# Shaping a minibinder against competence protein TfoX

A phenylalanine in a loop, beside a methionine and amid lysine and arginine side chains, marked the binding site on competence protein TfoX from Anaerolineae. The sequence used here may represent a single domain of that protein.

Target sequence: MGTKGDKLTDASAASAEKLQGSLSHLGDIRIRKMFGGHGVFNEDKMFALVDSEGGIFFKADNTNKKLFEEAGSSKHSKMPYYQVPDEVLGDENILKKWAQASILVSSNTK

The starting design was an 82-residue minibinder that approached the site mainly through its strands and an adjoining loop.

Starting sequence: MEYYLTITVGKTDYTVFMSQDGDTVTIMVQDDKNPDGPIFELEVDASKVDIDKLAEAIKEKKPYKIEDKNGEIDFVFKLLKQ

This is the structural model for those sequences.
């Protein structure tokens, strides 16, 4: 998610729509325009975000953070969201596995 | 720990996003008519804010004071003045 003055972009929208389509088998995946990017929700819990440039970040805690750290993923600001590697984005089976872990993380927050 | 709240002030809907990760709480506010970047944002030491109680205060439109680097503010009152 961006800073004051950021604008929504076609890249952000395209990434969000592609992610929603790729994860549709996991349940009701909703995208919402917010903060110059998109929030990605399952059952009203945000488990992913798409920044203003189209970067995709998944929520992590100590249960799944090693996957992102071992891949060298960037953290989104000071929020518990880590960039999904291109190799994962290109493999729907692996992407679904990583998304399921992030959905579980999101379900354990208030 | 995260909150994603919508609050209506007058005729305007606002989204308040609050995320706590370790020692930092991030708070961002958006005018829902303008989902570009936030209209304001704060990063606050987690020892100085209880986001569960702040979320309750936002929902009930009751005072909640936050100490930031520029002094003490009433976050809910600031939100209601938008």
């Amino acid at each position: 998610m961006g800073t004051k003055g950021d604008k929504l972009t076609d890249a952000s929208a395209a990434s969000a729509e592609k992610l929603q389509g790729s994860l549709s088998h996991l349940g009701d995946i909703r995208i919402r325009k917010m903060f110059g990017g998109h929030g990605v929700f399952n059952e009203d819990k945000m488990f992913a975000l798409v920044d203003s440039e189209g970067g995709i970040f998944f929520k992590a805690d100590n249960t799944n953070k090693k996957l992102f750290e071992e891949a060298g993923s960037s953290k989104h600001s000071k929020m518990p969201y880590y960039q999904v590697p291109d190799e994962v984005l290109g493999d729907e089976n692996i992407l679904k596995k990583w998304a399921q872990a992030s959905i579980l993380v999101s379900s354990n927050t208030k | 720990m995260e909150y994603y709240l919508t609050i209506t002030v007058g005729k305007t809907d606002y989204t308040v996003f609050m995320s706590q990760d370790g020692d930092t709480v991030t708070i961002m506010v958006q005018d829902d008519k303008n989902p570009d970047g936030p209209i304001f944002e704060l990063e606050v030491d987690a020892s100085k804010v209880d986001i569960d109680k702040l979320a309750e205060a936002i929902k009930e439109k009751k005072p909640y004071k936050i100490e930031d680097k520029n002094g003490e503010i009433d976050f809910v009152f600031k939100l209601l003045k938008q």

Every structure and every effect on binding described here came from computation rather than experiment. Each candidate was made from the best design so far, the incumbent, and its mutations were carried forward only if it took that place.

## 1. E2Q, Q30E and P35S

Benchmarked against the starting design, the E2Q/Q30E/P35S candidate ranked far lower for predicted binding. Binder Glu2, on the first strand, had formed a salt bridge with target Lys59 and a hydrogen bond to target Tyr81. Binder Gln30 and Pro35 had held the backbone around target Phe35. The candidate could not be placed reliably, so the damage could not be traced to any one mutation.

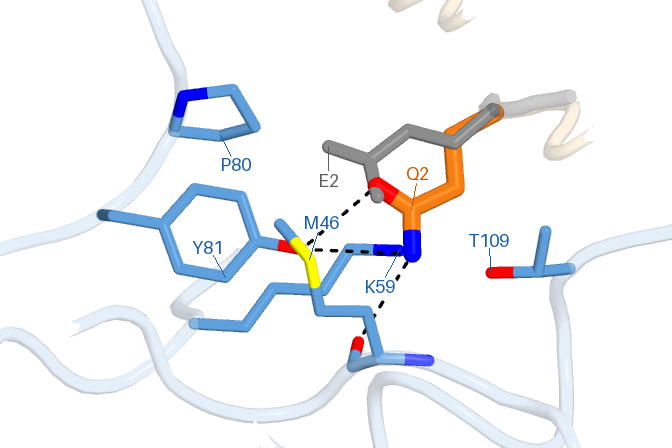
E2Q near target Lys59 and Tyr81, with the old side chain gray, the new one orange and target residues blue. Dashes in these pictures mark polar contacts in a single prediction; the text counts only contacts that most of the models share.

## 2. F17L and E43D

With F17L and E43D, the predicted affinity rose. On the binder's second strand, Phe17 had rested against target Met1, Phe35, Met46 and Met79; leucine kept only Phe35 and Met79. On the fourth strand, Glu43 had grazed target Lys78, whereas aspartate formed a salt bridge with it. A more compact hydrophobic fit, a better placed charge or both may have helped. This candidate became the incumbent.

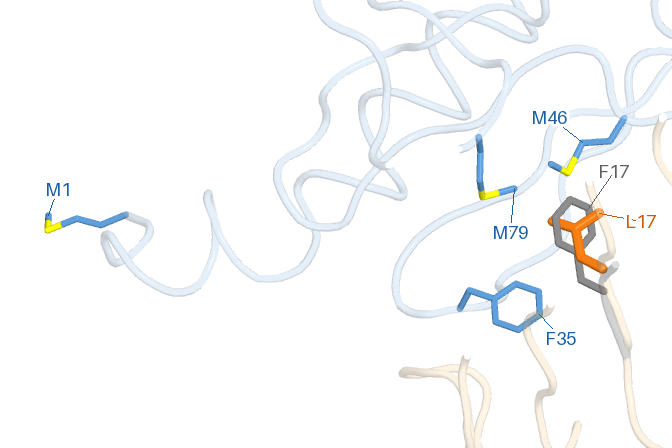
F17L among target Met1, Phe35, Met46 and Met79.

## 3. Y4V, T6D and D36N

For the Y4V/T6D/D36N candidate, binding was expected to be stronger than the incumbent's. On the binder's first strand, Tyr4 had hydrogen-bonded to target Arg32 and Lys110 and leaned on target Met34 and Phe41. Valine retained just Phe41, but binder Asp6, replacing a threonine with no steady partner, formed a salt bridge with Arg32. A carboxylate plausibly suited that arginine better than the tyrosine had.

In the binder's loop, Asn36 exchanged a salt bridge to target Lys33 for contact with target Gly5. All three mutations were kept, their separate contributions unknown.

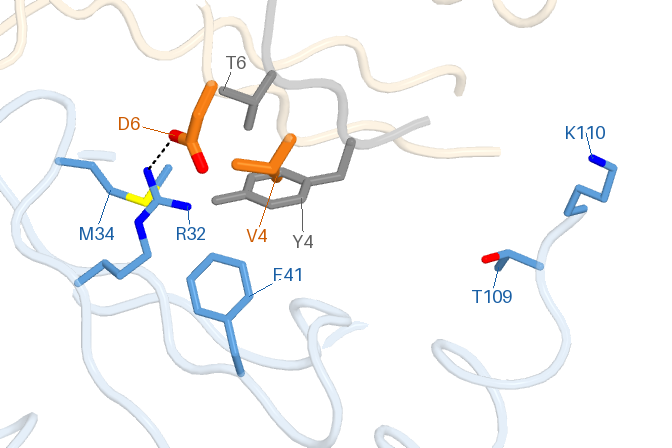
Y4V and T6D beside target Arg32, Met34 and Phe41.

## 4. S19Y and D43Y

S19Y with D43Y gave a worse predicted binder. Binder Ser19, on the second strand, had hardly reached the target, and tyrosine there lay against target Lys78 and Met79. However, binder Tyr43 gave up the salt bridge to Lys78, and binder Asp21 left target Pro80. The added aromatic contact apparently did not repay those losses.

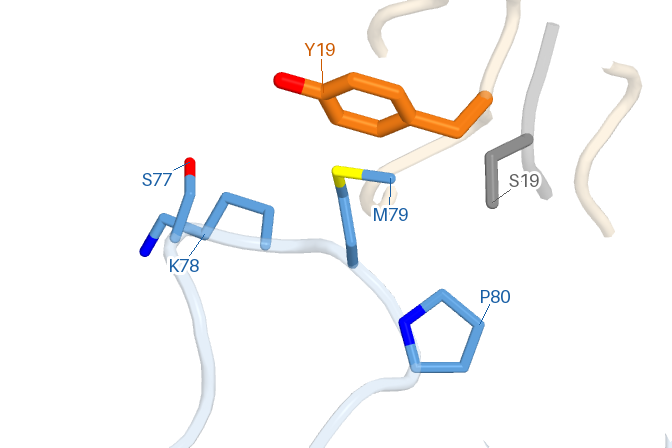
S19Y near target Lys78, Met79 and Pro80.

## 5. M1Q, V29A and Q30I

Against the incumbent, the M1Q/V29A/Q30I candidate ranked much lower for predicted binding, and no dependable complex emerged. Binder Met1 and Val29 had been marginal to the interface, but Gln30, on the third strand, had hydrogen-bonded to the backbone of target Phe35. An isoleucine side chain cannot do that, which offered one possible explanation.

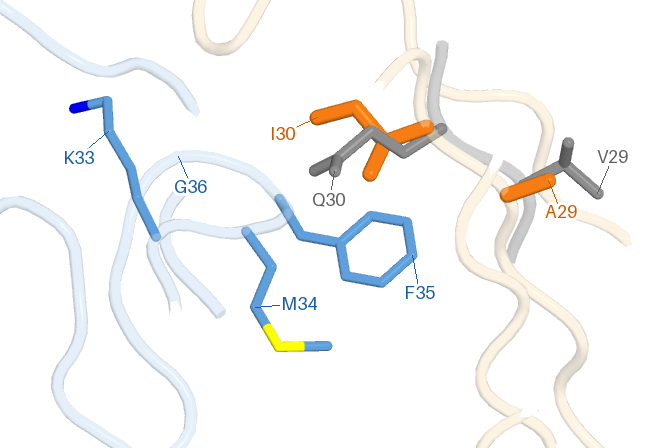
Q30I and V29A, overlaid on the earlier design's pose, near target Met34 and Phe35.

## 6. E2V and V4S

With E2V and V4S, the modelled affinity fell sharply. Binder Val2 touched target Met79, Pro80 and Tyr81, but lacked glutamate's salt bridge to target Lys59 and hydrogen bond to Tyr81. Binder Ser4 still met target Phe41, though with less nonpolar surface. Placing a hydrophobic group by a charge and a polar group by a ring probably mismatched this patch.

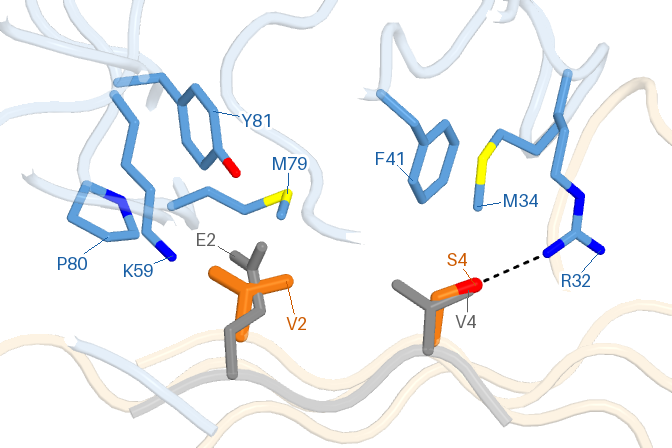
E2V and V4S with target Phe41, Lys59 and Tyr81.

## 7. E2R and Q30N

For the E2R/Q30N candidate, expected binding was far weaker than the incumbent's. Its position on the target was uncertain, leaving only chemical inference. Arginine would have brought a positive charge toward target Lys59, and asparagine, one carbon shorter than glutamine, might not have reached the backbone of target Phe35.

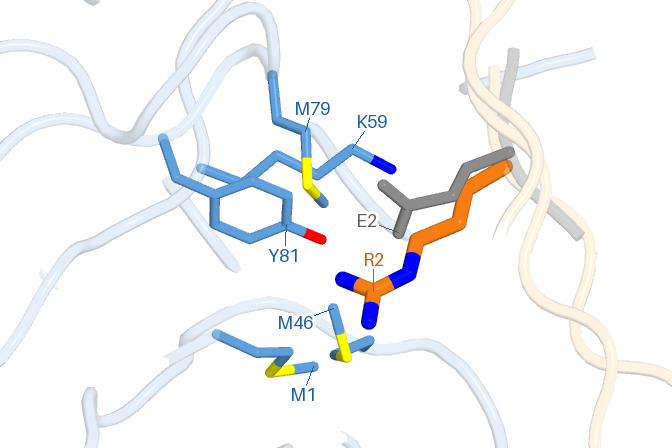
E2R, overlaid on the earlier design's pose, near target Lys59 and Tyr81.

## 8. M1S, T12I and P38A

M1S, T12I and P38A made a better predicted binder. At the binder's N-terminus, Ser1 settled against target Lys110, which methionine had only brushed. Binder Ala38 preserved proline's contact with target Phe35, and position 12 still had no steady partner.

Elsewhere, binder Asp52, in the first helix, gained a salt bridge to Lys110, and binder Thr26 met target Met79, while binder Asp43 lost its salt bridge to target Lys78. Closer engagement of the target's C-terminus may have tipped the balance. This candidate became the incumbent.

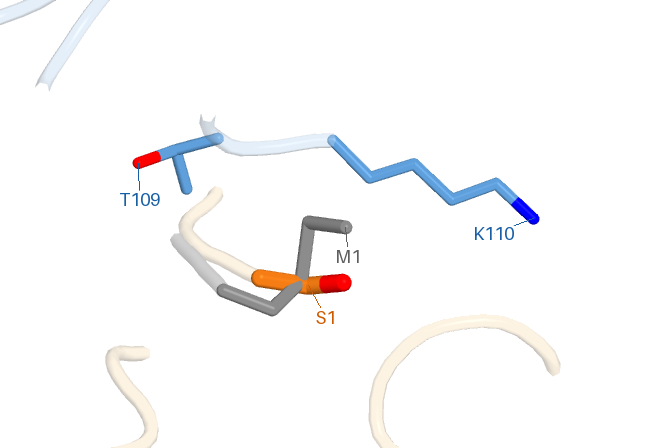
M1S beside target Thr109 and Lys110.

## 9. S19Y and M28A

Benchmarked against the new incumbent, the S19Y/M28A candidate ranked lower for computed binding. Binder Tyr19 again reached target Lys78 and Met79, and binder Asp21 again lost target Pro80, suggesting that the ring displaced its neighbour. Binder Ala28 still touched target Phe35 but offered less surface than methionine.

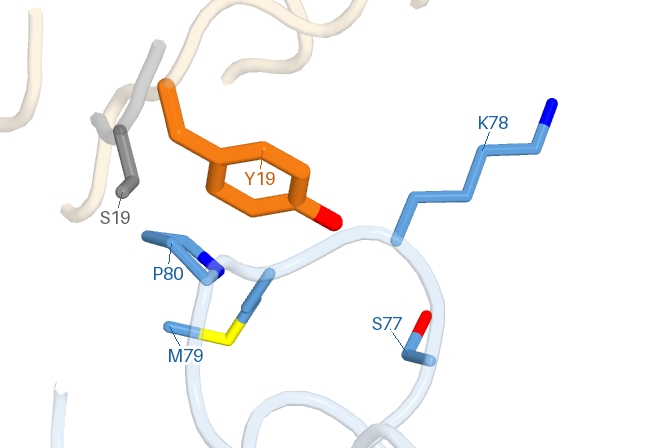
S19Y alongside target Ser77, Lys78, Met79 and Pro80.

## 10. E2L, V4K and L17N

With E2L, V4K and L17N, predicted affinity dropped steeply, and the binder found no convincing placement. The mutations removed the acid paired with target Lys59, put a charge where target Phe41 had met valine, and made the partner of target Phe35 and Met79 polar. Any of these could have contributed.

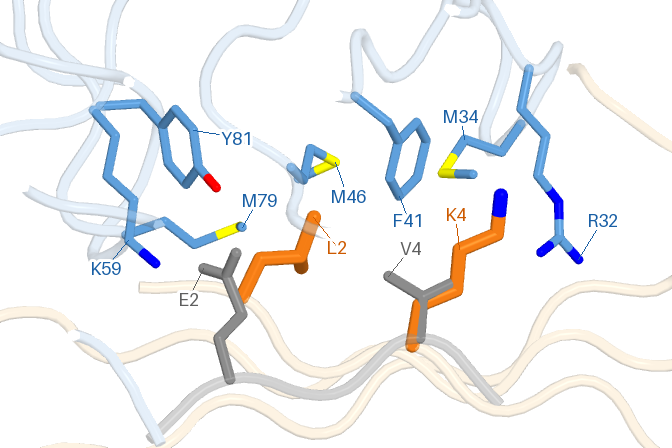
E2L and V4K, overlaid on the earlier design's pose, near target Phe41, Lys59 and Tyr81.

## 11. D21W and P35F

The D21W/P35F candidate was expected to bind much more weakly than the incumbent. Binder Trp21 spread across target Lys75, Lys78, Met79 and Pro80 but forfeited aspartate's salt bridge to Lys75. The phenylalanine at binder position 35 kept the backbone hydrogen bond with target Gly36 and lost that with target Phe35. Broader contact seemed a poor substitute for these specific polar interactions.

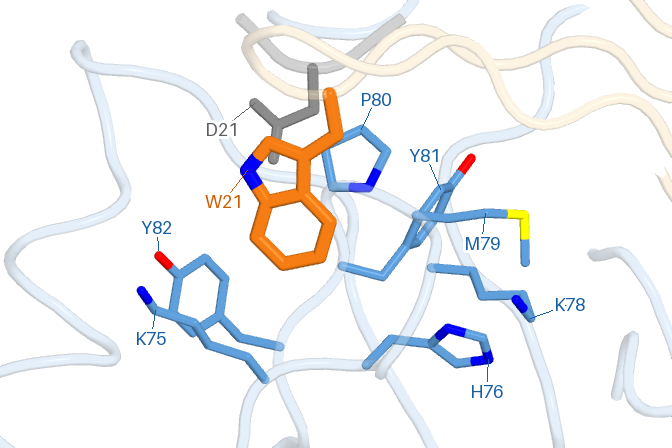
D21W against target Lys75, Lys78, Met79 and Pro80.

## 12. L17V and P35D

L17V with P35D yielded a far worse predicted binder, with no trustworthy bound model. Valine may have been too short to span target Phe35 and Met79. Replacing proline may also have loosened the binder loop that had lain along target Lys33, Phe35 and Gly36.

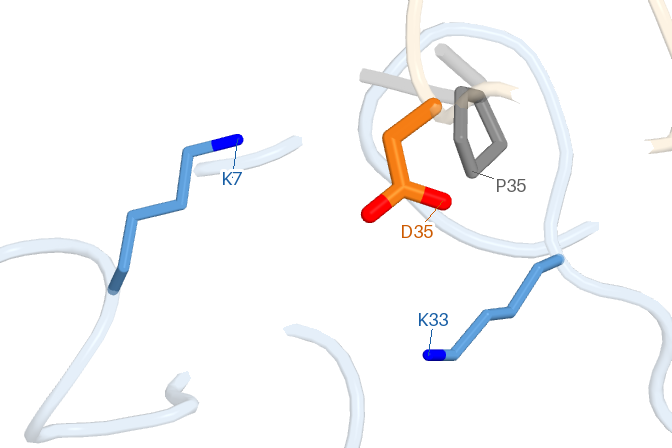
P35D near target Lys7 and Lys33.

## 13. M28Y, Q30A and D43E

Compared with the incumbent, the M28Y/Q30A/D43E candidate ranked far lower for predicted binding. Its contacts could not be assigned reliably. Tyrosine might have crowded target Phe35, while alanine lacked the amide that had bonded to that residue's backbone. The effect of lengthening the acid beside target Lys78 remained unclear.

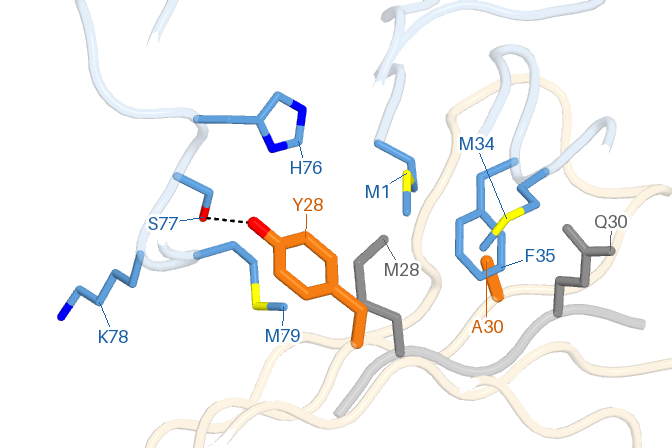
M28Y and Q30A with target Met34, Phe35 and Met79.

## 14. S19P, M28D and N36D

With S19P, M28D and N36D, computed affinity fell a long way, and no well-defined complex was found. Proline could have disrupted the binder's second strand, and binder Asp28 would have put a charge against target Phe35. Binder Asn36 had made only glancing contact.

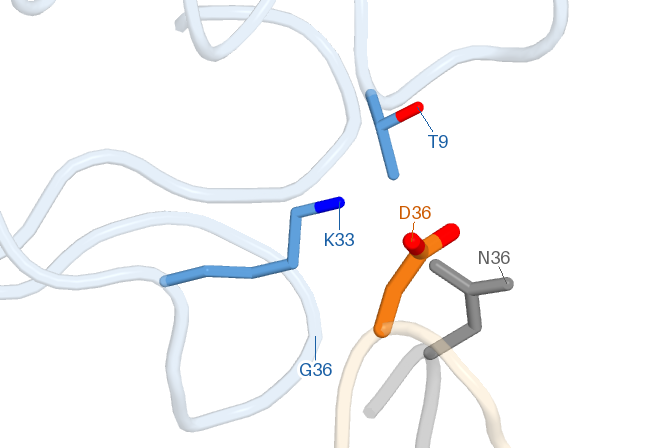
N36D near target Thr9, Lys33 and Gly36.

## 15. Q30M and E41Q

For the Q30M/E41Q candidate, binding was predicted to be far weaker than the incumbent's. The binder shifted, and neither new side chain held a steady contact. Binder Glu41 had merely skimmed target Ser77, whereas Gln30 had engaged target Met34 and Phe35. Losing the glutamine and its hydrogen bond was therefore the likelier cause, though it was not tested alone.

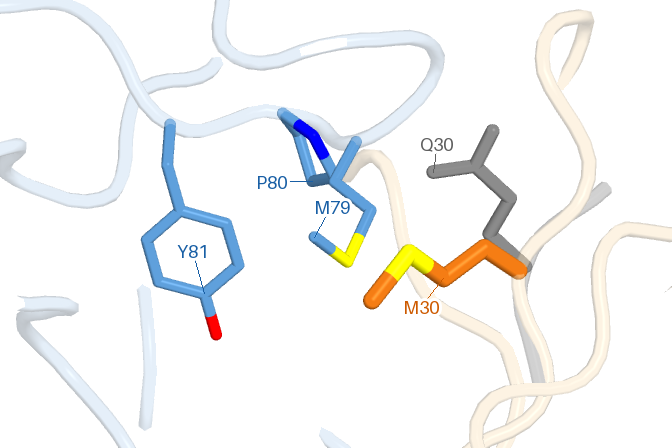
Q30M, with the earlier binder overlaid on the candidate's pose, and target Met79, Pro80 and Tyr81.

## 16. Y3R and Q30R

Y3R and Q30R produced a much worse predicted binder whose orientation was unresolved. Binder Tyr3 had sat loosely by target Lys110, and Gln30 against target Met34 and Phe35. The arginines may have been repelled by this lysine-rich site, or the longer side chain at position 30 may not have fitted.

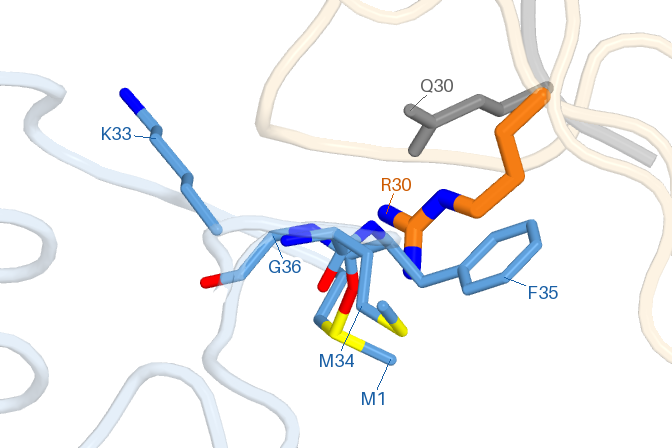
Q30R, overlaid on the earlier design's pose, near target Lys33, Met34 and Phe35.

## 17. S1M, V4Y and D6T

Benchmarked against the incumbent, the S1M/V4Y/D6T candidate ranked far lower for modelled binding. All three mutations restored starting residues. Binder Tyr4 recovered its hydrogen bond to target Arg32, but binder Thr6 could not keep the salt bridge there, and binder Met1 lost hold of target Lys110. Binder Asp32 paired with Arg32 instead, evidently without making up the difference.

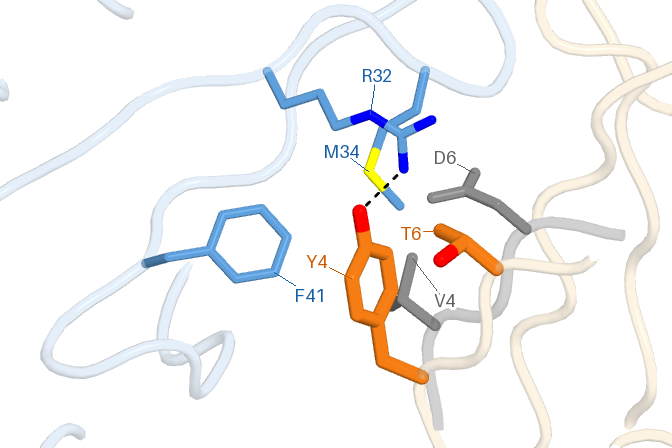
V4Y and D6T beside target Arg32, Met34 and Phe41.

## The final design

Candidate 8 was the best overall and ranked far above the start for predicted binding, with a confidently modelled interface. It carried M1S, Y4V, T6D, T12I, F17L, D36N, P38A and E43D.

Final sequence: SEYVLDITVGKIDYTVLMSQDGDTVTIMVQDDKNPNGAIFELDVDASKVDIDKLAEAIKEKKPYKIEDKNGEIDFVFKLLKQ

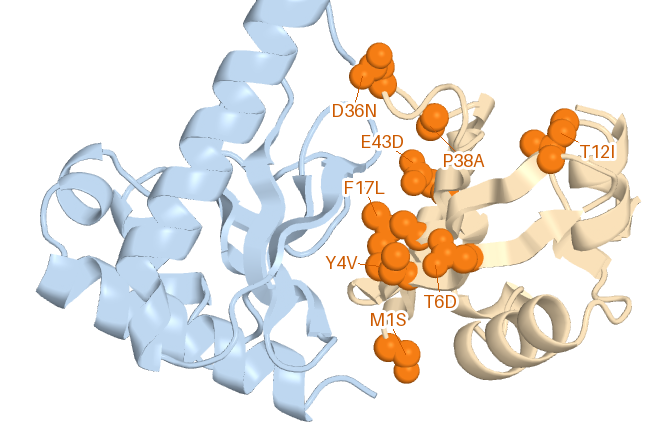
The final complex, with the target pale blue, the binder pale orange and side chains that differ from the start as orange spheres.

## What this target wanted from a binder

Because mutations always came in groups, preferences at single positions remained inferences. At the centre, the predictions favored moderately sized hydrophobic side chains on the binder: Leu17 against target Phe35 and Met79, Met28 against Phe35, and Val4 against target Phe41. They also favored binder Gln30 and Pro35 along the backbone of the target's Phe35 loop; every candidate that replaced either fared far worse.

Around that centre, the predictions favored binder acids facing the target's basic residues: Glu2 with Lys59, Asp6 with Arg32, Asp21 with Lys75, Asp52 with Lys110, and Asp43 near Lys78. A small serine at binder position 1 also suited target Lys110.

On the binder, the predictions argued against removing the acids at positions 2, 6 and 21, placing bulky aromatics at 19, 21 or 43, and putting polar or charged side chains at 4, 17 or 28.